# A nanobody against a C2 domain of extended synaptotagmin-1

The target is a C2 domain of rat extended synaptotagmin-1, a protein that tethers the endoplasmic reticulum to the plasma membrane. The site is a face of β-strands and adjoining loops, offering both hydrophobic side chains and hydrogen-bonding groups.

Target sequence: QVNSLIQTQKSSELAAALLSVYLERSEDLPLRKGTKPPSPYAILTVGETSHKTKTVSQTSAPIWEESASFLIRKPHAESLELQVRGEGTGTLGSISLPLSELLQEEQLCLDRWFALSG

Starting nanobody: QVQLQESGGGLVQAGGSLRLSCAASGNTDNIEAAGWYRQAPGKEREFVAGILGSETVYADSVKGRFTISRDNAKNTVYLQMNSLKPEDTAVYYCAAHQKNKPGPYWGQGTQVTVSS

In silico complex, binder last:
């Protein structure tokens, strides 16, 4: 599971927006071979633009504290993709968040835990 | 902390122009993105324009009339507003995003009033 501050600057009925995502940390990431913690990093993607965080060595609960900003021209066609991967291990979890849902937040900010699927 | 201060608002006749400024002060390192929003009475705040690096994006209602720009040496973001219409009347807010920090930071707003 990932605790992520997703801060969106609301565009009421318009197709354009500025999305800023602050990825703070994750918890309970799968262990390697049942007992060994992974070395996780995250990839945030909107359309063709992506941001890769640093890798945090040997933890199932990394703290990244990294952000990425995206200019959004077609929010109805795009999603925020979050993939957590282990160095040398592959995907540990992912989630896809449609931008249309994120951009309708009344307070221009969404601060919550997201469950990854795997 | 980053503090943002808008200026340049005022009263202008339709067809006129204004240039809004958003000056950033405090710990201004690594401001990566900024945007302008507006809120008319009785309406929700709406996105107007955004800038990230050299890329810009505009709301359809202002495209072709407004231009966002930034001057990194002055830590200032601008909104050049041309061909103003009464429908552009609103309080205009700037917002900025600092790399690897939760945000955004908001200014206090500046009033733009366009008379017919």

Numbering is sequential along each chain, without an antibody scheme. Every structure and outcome here comes from computation, and none from experiment.

Initially, the binder's CDR2 lies against target L71 and R73, CDR1 meets target L18 and S69, and CDR3 reaches target S20, Y22 and S67. Framework residues contact the target loop around Q9 and K10. Each variant is made from, and compared with, the best design so far, called the template.

## CDR2 and the patch around target L71

The first variant changes L to V at position 52, where the binder's leucine rests against target S69, F70 and L71. It is a better predicted binder and becomes the template. Valine keeps only the L71 contact, while binder E32 gains a hydrogen bond to target S67, and binder E44 and H97 gain packing against target K10 and Q7, respectively. The shorter side chain may let the surrounding surfaces settle together.

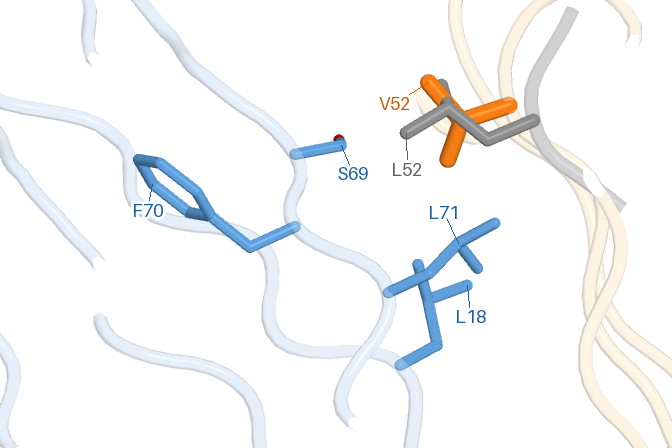
L to V at position 52, with the old side chain gray, the new one orange, and target L18, S69, F70 and L71 blue. Only one of the repeated predictions is pictured each time, with dashes for its possible hydrogen bonds; some don't hold up in repeat predictions, and the text doesn't count them.

Binder V57 also leans on target L71. Changing V to S at position 57 gives a much poorer predicted binder, with no reliable placement on the target. A small, polar serine probably cannot cover the leucine as valine does.

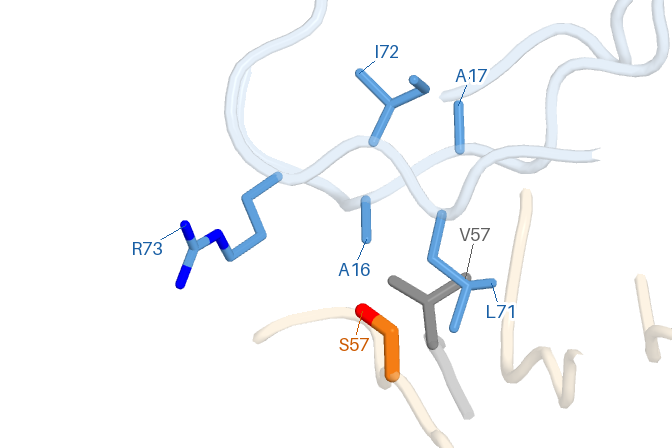
V to S at position 57, beside target A16, L71 and R73.

## The binding loops across the strands

Next come A to D at position 33, which packs against target L18, and G to D at position 103, which grazes target L5 and Q7. The variant is a much poorer predicted binder, and its docking is uncertain. Burying a carboxylate beside leucine could be costly, although the two effects cannot be separated.

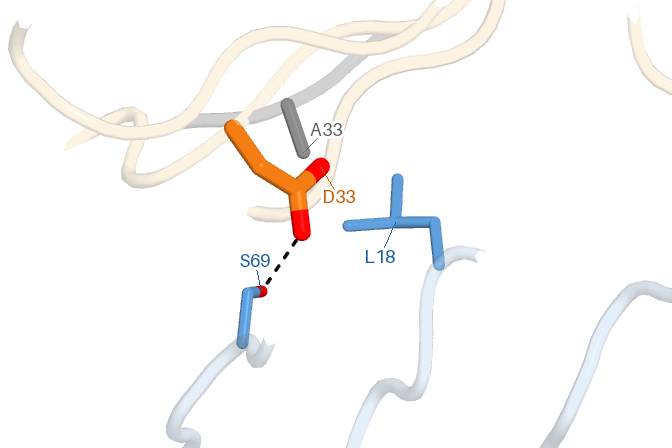
A to D at position 33, near target L18 and S69.

Another variant pairs E to H at position 32 with K to T at position 99. The glutamate hydrogen-bonds to target S67 and S69, and the lysine only brushes S67. This is a better predicted binder, and both substitutions carry forward. Binder H32 lies against target S67 and A68 and hydrogen-bonds to S69, including its backbone. Binder T99 pairs backbone to backbone with target S67, which also bonds to the backbone of binder K101. Packing shifts elsewhere, and the salt bridge from binder E55 to target R73 disappears. Closer pairing along the strand plausibly outweighs that loss, but neither substitution can be credited alone.

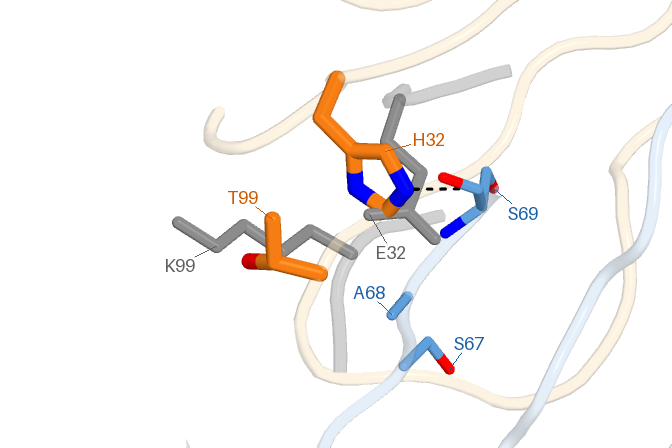
E to H at position 32 and K to T at position 99, with target S67, A68 and S69.

G to K at position 50, N to V at position 100 and P to V at position 102 are tried together. The glycine skims target L71, the asparagine lies loosely by target Y22 and E65 to S67, and the proline rests on Y22. The result is a much poorer predicted binder with no dependable pose. Crowding by lysine or loss of proline's rigidity could be responsible.

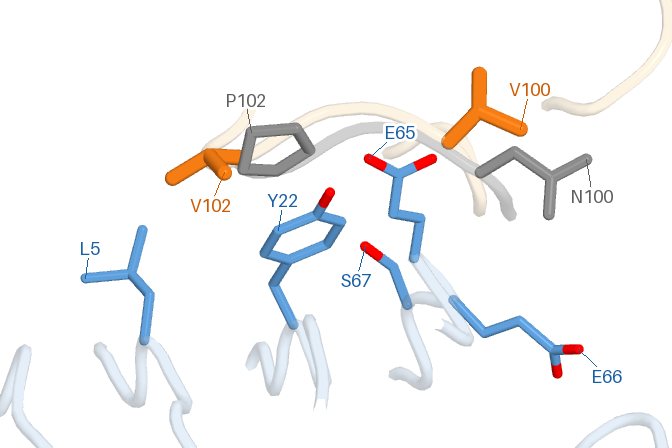
P to V at position 102 and N to V at position 100, overlaid on the template's pose near target Y22, E65 and E66.

The next variant combines G to F at position 35, Q to K at position 98 and G to R at position 103. The old residues lightly touch the target at L18, at S67, and at Q7 and S20, respectively. It is a much poorer predicted binder. Binder R103 meets target L5 and forms a salt bridge with target D111. Binder F35 packs against target L18 while binder H97 loses that contact, so the added bulk may disturb the existing fit.

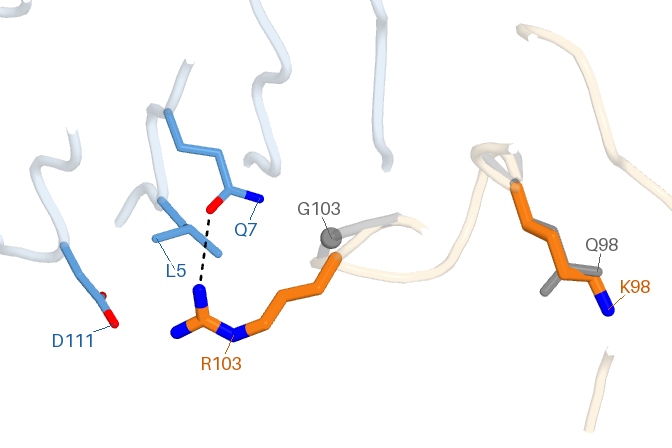
G to R at position 103 and Q to K at position 98, with target L5, Q7 and D111.

Consider A to L at position 34, I to F at position 51 and V to I at position 52. The alanine grazes target L18, the isoleucine grazes target L71, and the valine sits against target S69 and L71. Together they make a much poorer predicted binder, for which no convincing complex emerges. All three side chains grow, which may crowd the interface or the nanobody's own core.

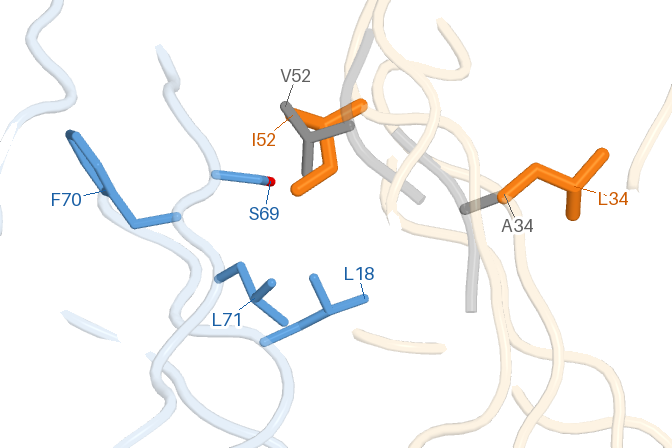
V to I at position 52 and A to L at position 34, near target L18, S69 and L71.

V to F at position 57 comes with N to T at position 100 and P to R at position 102. Here the valine contacts target L71 and R73, the asparagine skims the region of target E66, and the proline covers target Y22. The variant is a much poorer predicted binder and cannot be placed with confidence. Two compact nonpolar contacts change at once, and either could matter.

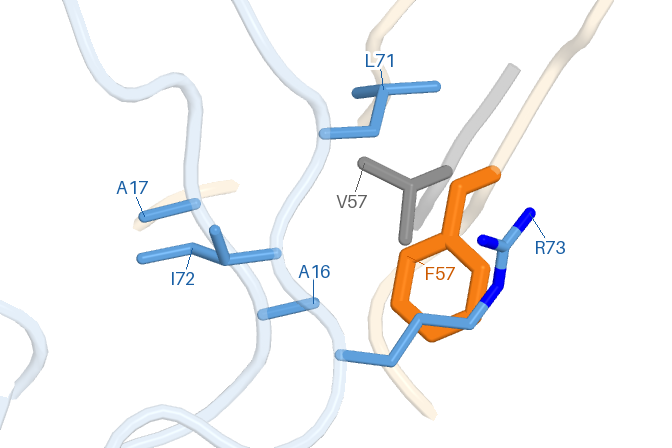
V to F at position 57, with target A16, L71 and R73.

## Backbone contacts and lightly touching positions

T to L at position 56 and K to R at position 101 alter residues whose backbones hydrogen-bond to target R73 and S67, respectively. The pair yields a poorer predicted binder. Both bonds persist, so the contacts do not explain the decline.

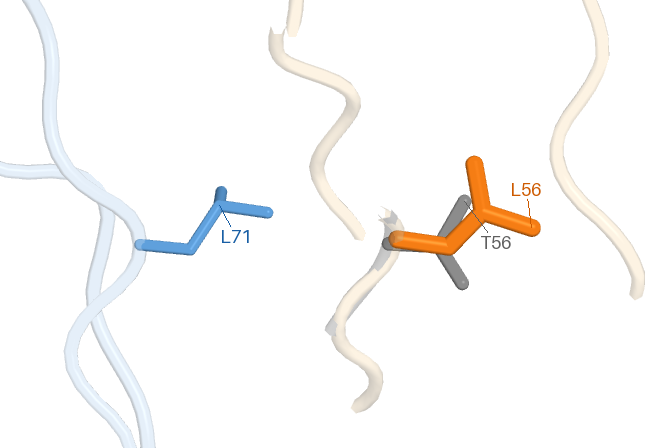
T to L at position 56, near target L71.

With A to E at position 59, where alanine just reaches target A16, the variant is about as good a predicted binder as the template, which is retained. Glutamate only brushes target S11, S12, E13 and A16, suggesting an edge position with room to spare.

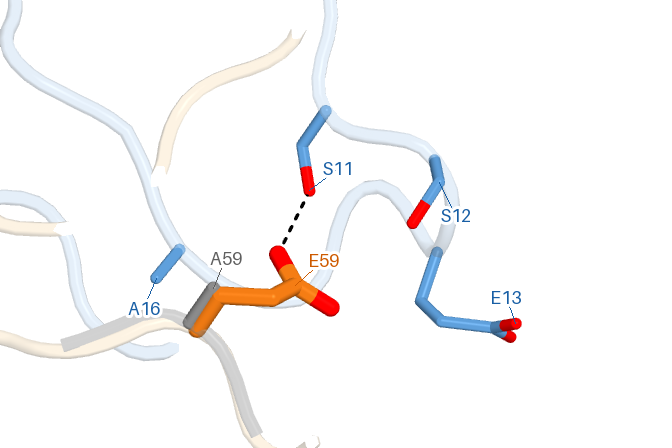
A to E at position 59, beside target S11, S12, E13 and A16.

In CDR3, G to D at position 103 accompanies P to N at position 104. Both old residues graze target Q7, and the glycine also target S20. This variant is a much poorer predicted binder. Aspartate finds no stable partner, and asparagine scarcely reaches S20. Target S67 loses its packing with binder H32 and its backbone bond with binder T99. Replacing glycine and proline may reshape the loop and loosen the strand pairing.

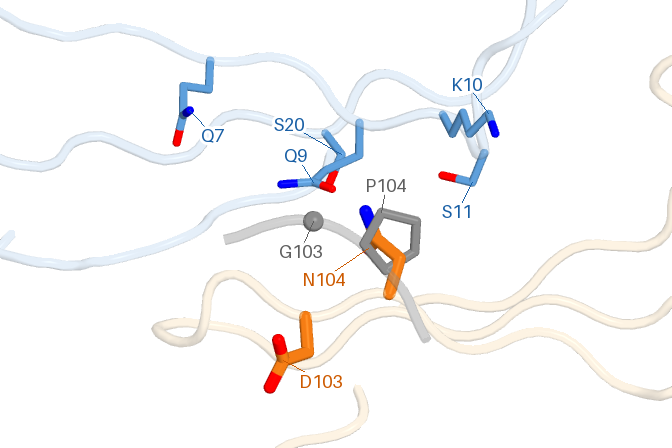
P to N at position 104 and G to D at position 103, with target Q7, Q9 and S20.

G to Y at position 35, close to target L18, is combined with N to V at position 100, loosely beside target Y22 and E65 to S67. A much poorer predicted binder results, without a trustworthy pose. Both variants with an aromatic residue at binder position 35 fare badly, hinting at limited space, though neither isolates it.

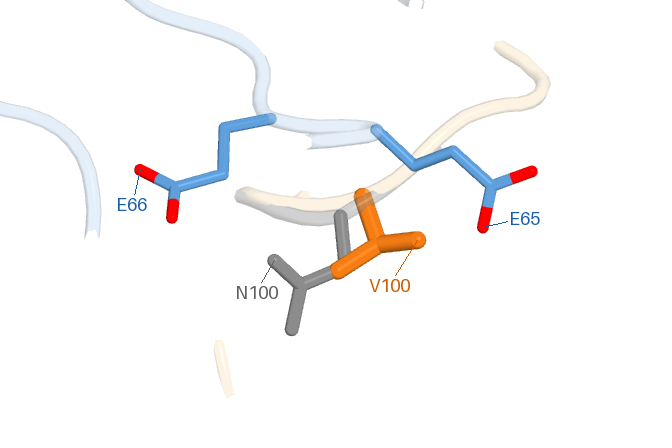
N to V at position 100, overlaid on the template's pose beside target E65 and E66.

## CDR3 on the sheet and the edge of CDR2

Now take H to Y at position 97, T to N at position 99 and N to H at position 100. The histidine rests on target L18, the threonine pairs with the backbone of target S67, and the asparagine makes only glancing contacts around target E66. The variant is a better predicted binder, and all three substitutions enter the template. Binder Y97 spans target L18 and S20, binder N99 keeps the backbone pairing, and binder H100 hydrogen-bonds to the backbone of target E65. Binder H32 also gains packing with target S69, and binder P102 with target L5. Broader aromatic coverage and the added bond may both contribute.

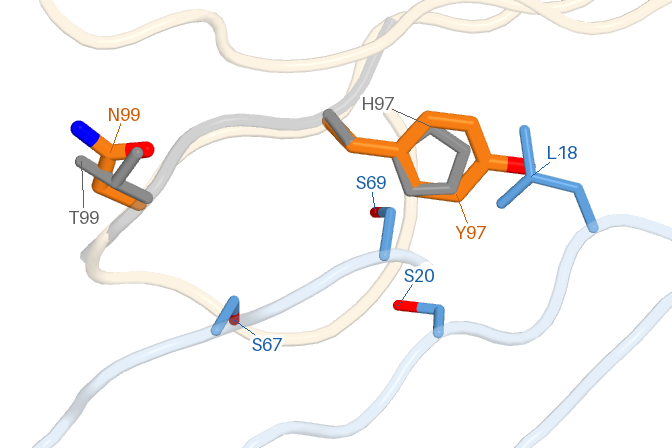
H to Y at position 97 and T to N at position 99, with target L18, S20, S67 and S69.

A to R at position 59 joins N to H at position 99 and P to I at position 102. The alanine grazes target A16, the asparagine pairs with target S67, and the proline lies against target L5 and Y22. This is a poorer predicted binder. Arginine makes only light contact, isoleucine keeps proline's partners, and histidine bonds to the S67 backbone without the former backbone pairing. Binder H32 loses part of its hold on target S69, and binder F47 loses its backbone bond to target K10, suggesting a shift across the interface.

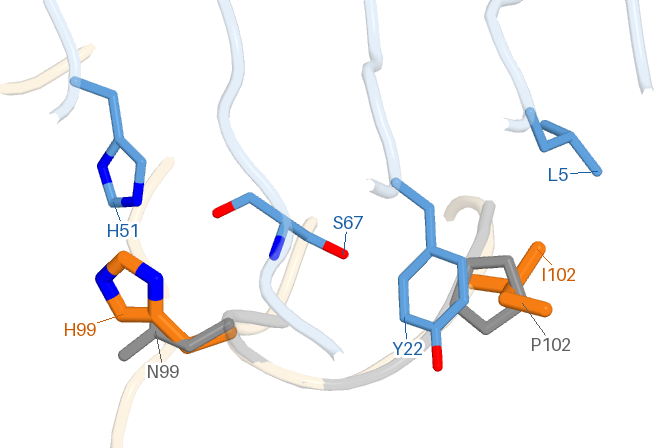
P to I at position 102 and N to H at position 99, with target L5, Y22 and S67.

Y to F at position 58 and A to S at position 59 both alter residues that skim target A16. The variant is a comparable predicted binder, and the template stays. The contacts remain faint, so the hydroxyl groups removed and added probably matter little.

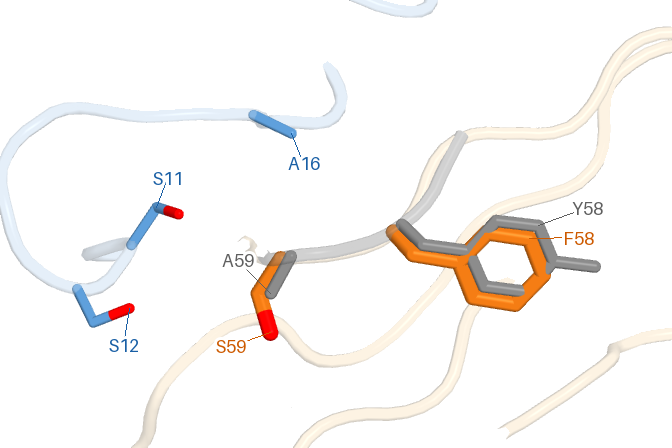
A to S at position 59 and Y to F at position 58, near target S11, S12 and A16.

## Along the target from S67 to R73

Binder V57 now nestles among target A16, L71 and R73. Substituting V to Y at position 57 produces a much poorer predicted binder with no well-defined placement. Since serine also does badly, this spot appears to need both nonpolar character and modest size.

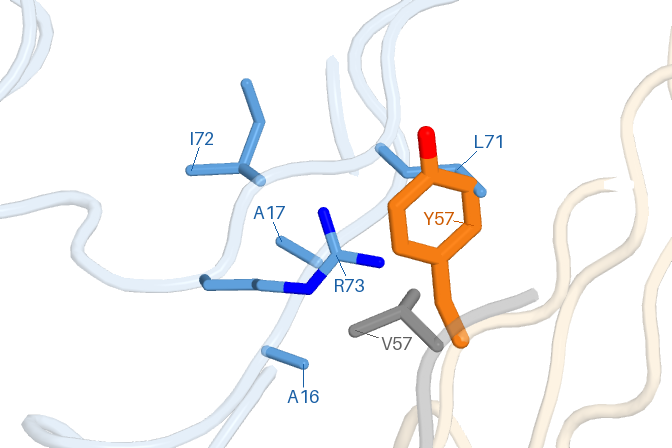
V to Y at position 57, overlaid on the template's pose among target A16, L71 and R73.

A to G at position 33 removes the methyl group from a residue in slight contact with target S69. The variant is a much poorer predicted binder. Glycine still grazes S69, but binder N99 loses its backbone pairing with target S67. A restored salt bridge from binder E55 to target R73 and new packing of binder H100 against target E66 do not compensate. Alanine may support the loop conformations that allow the pairing.

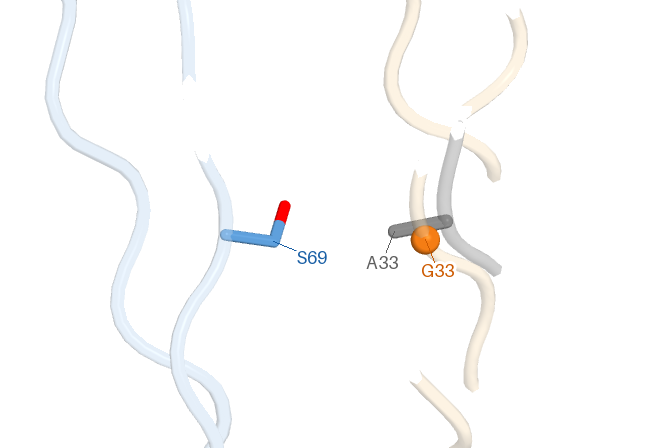
A to G at position 33, beside target S69.

H to N at position 32 is tested with N to T at position 99 and K to R at position 101. The histidine lies along target S67 to S69 and hydrogen-bonds to S69, while the other two bond to S67 through their backbones. The combination is a poorer predicted binder. Those backbone bonds survive, but binder N32 hardly engages the strand. Losing the ring is a plausible cause, though the arginine also appears in an earlier poorer variant.

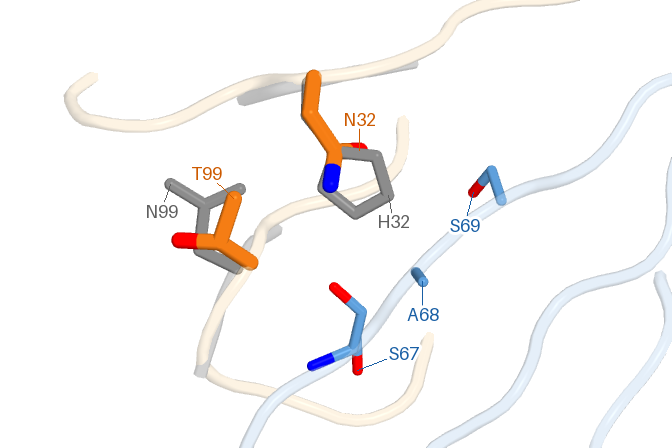
H to N at position 32 and N to T at position 99, with target S67, A68 and S69.

V to W at position 57, A to L at position 59 and K to H at position 101 form another variant. The valine contacts target A16, L71 and R73, the alanine brushes A16, and the lysine's backbone bonds to target S67. It is a much poorer predicted binder. Tryptophan and histidine keep the old partners, leucine reaches target E13, and binder E46 bonds to target S12. However, binder H32 loses packing with target A68 and S69, and binder F47 loses its backbone bond to target K10. The extra bulk may tilt the nanobody.

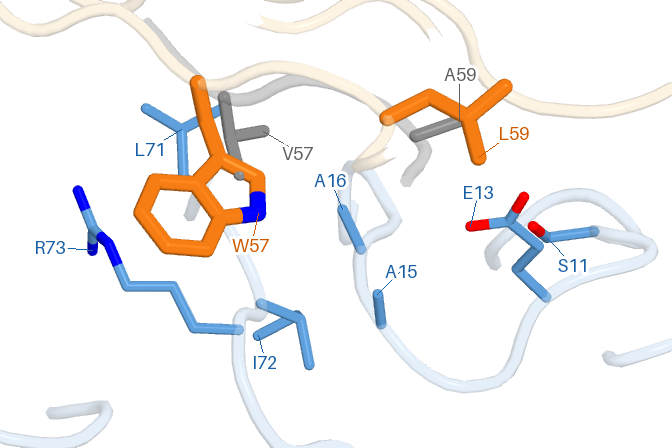
V to W at position 57 and A to L at position 59, with target E13, A16, L71 and R73.

## The whole interface

The best design carries V52, H32, Y97, N99 and H100. It is a much better predicted binder than the start, with moderate confidence in its modelled interface.

Final sequence: QVQLQESGGGLVQAGGSLRLSCAASGNTDNIHAAGWYRQAPGKEREFVAGIVGSETVYADSVKGRFTISRDNAKNTVYLQMNSLKPEDTAVYYCAAYQNHKPGPYWGQGTQVTVSS

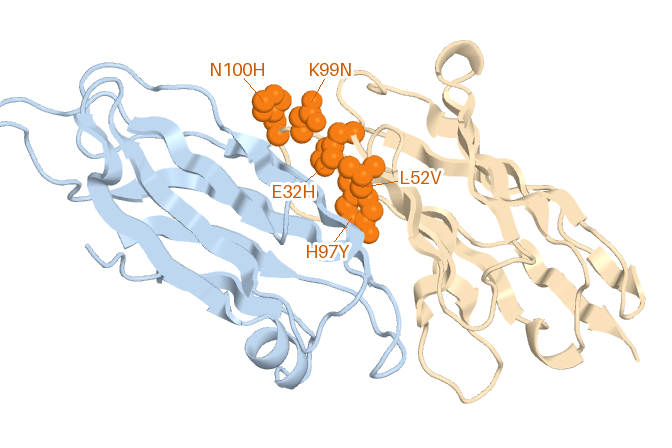
The final complex, with the target pale blue, the binder pale orange and side chains that differ from the start as orange spheres.

The predictions favor compact nonpolar side chains around target L71, specifically valine at binder positions 52 and 57. Along target E65 to S69, they favor a ring that both packs and hydrogen-bonds, as binder H32 does, with backbone bonds from binder positions 99 and 101. Binder Y97 over target L18 and S20 and binder H100 beside target E65 are favored as part of a combination. Binder P102 covers target L5 and Y22, while framework Y37, E44, F47 and W106 hold the loop at target Q9 and K10.

Binder positions 58 and 59 appear to tolerate some change. The clearest things to avoid are serine or a large aromatic at position 57 and glycine at 33. Less certainly, because these were only tried in combinations, the predictions disfavor replacing binder G35, P102 or G103. They generally favor preserving backbone pairing with the target over adding bulk or salt bridges.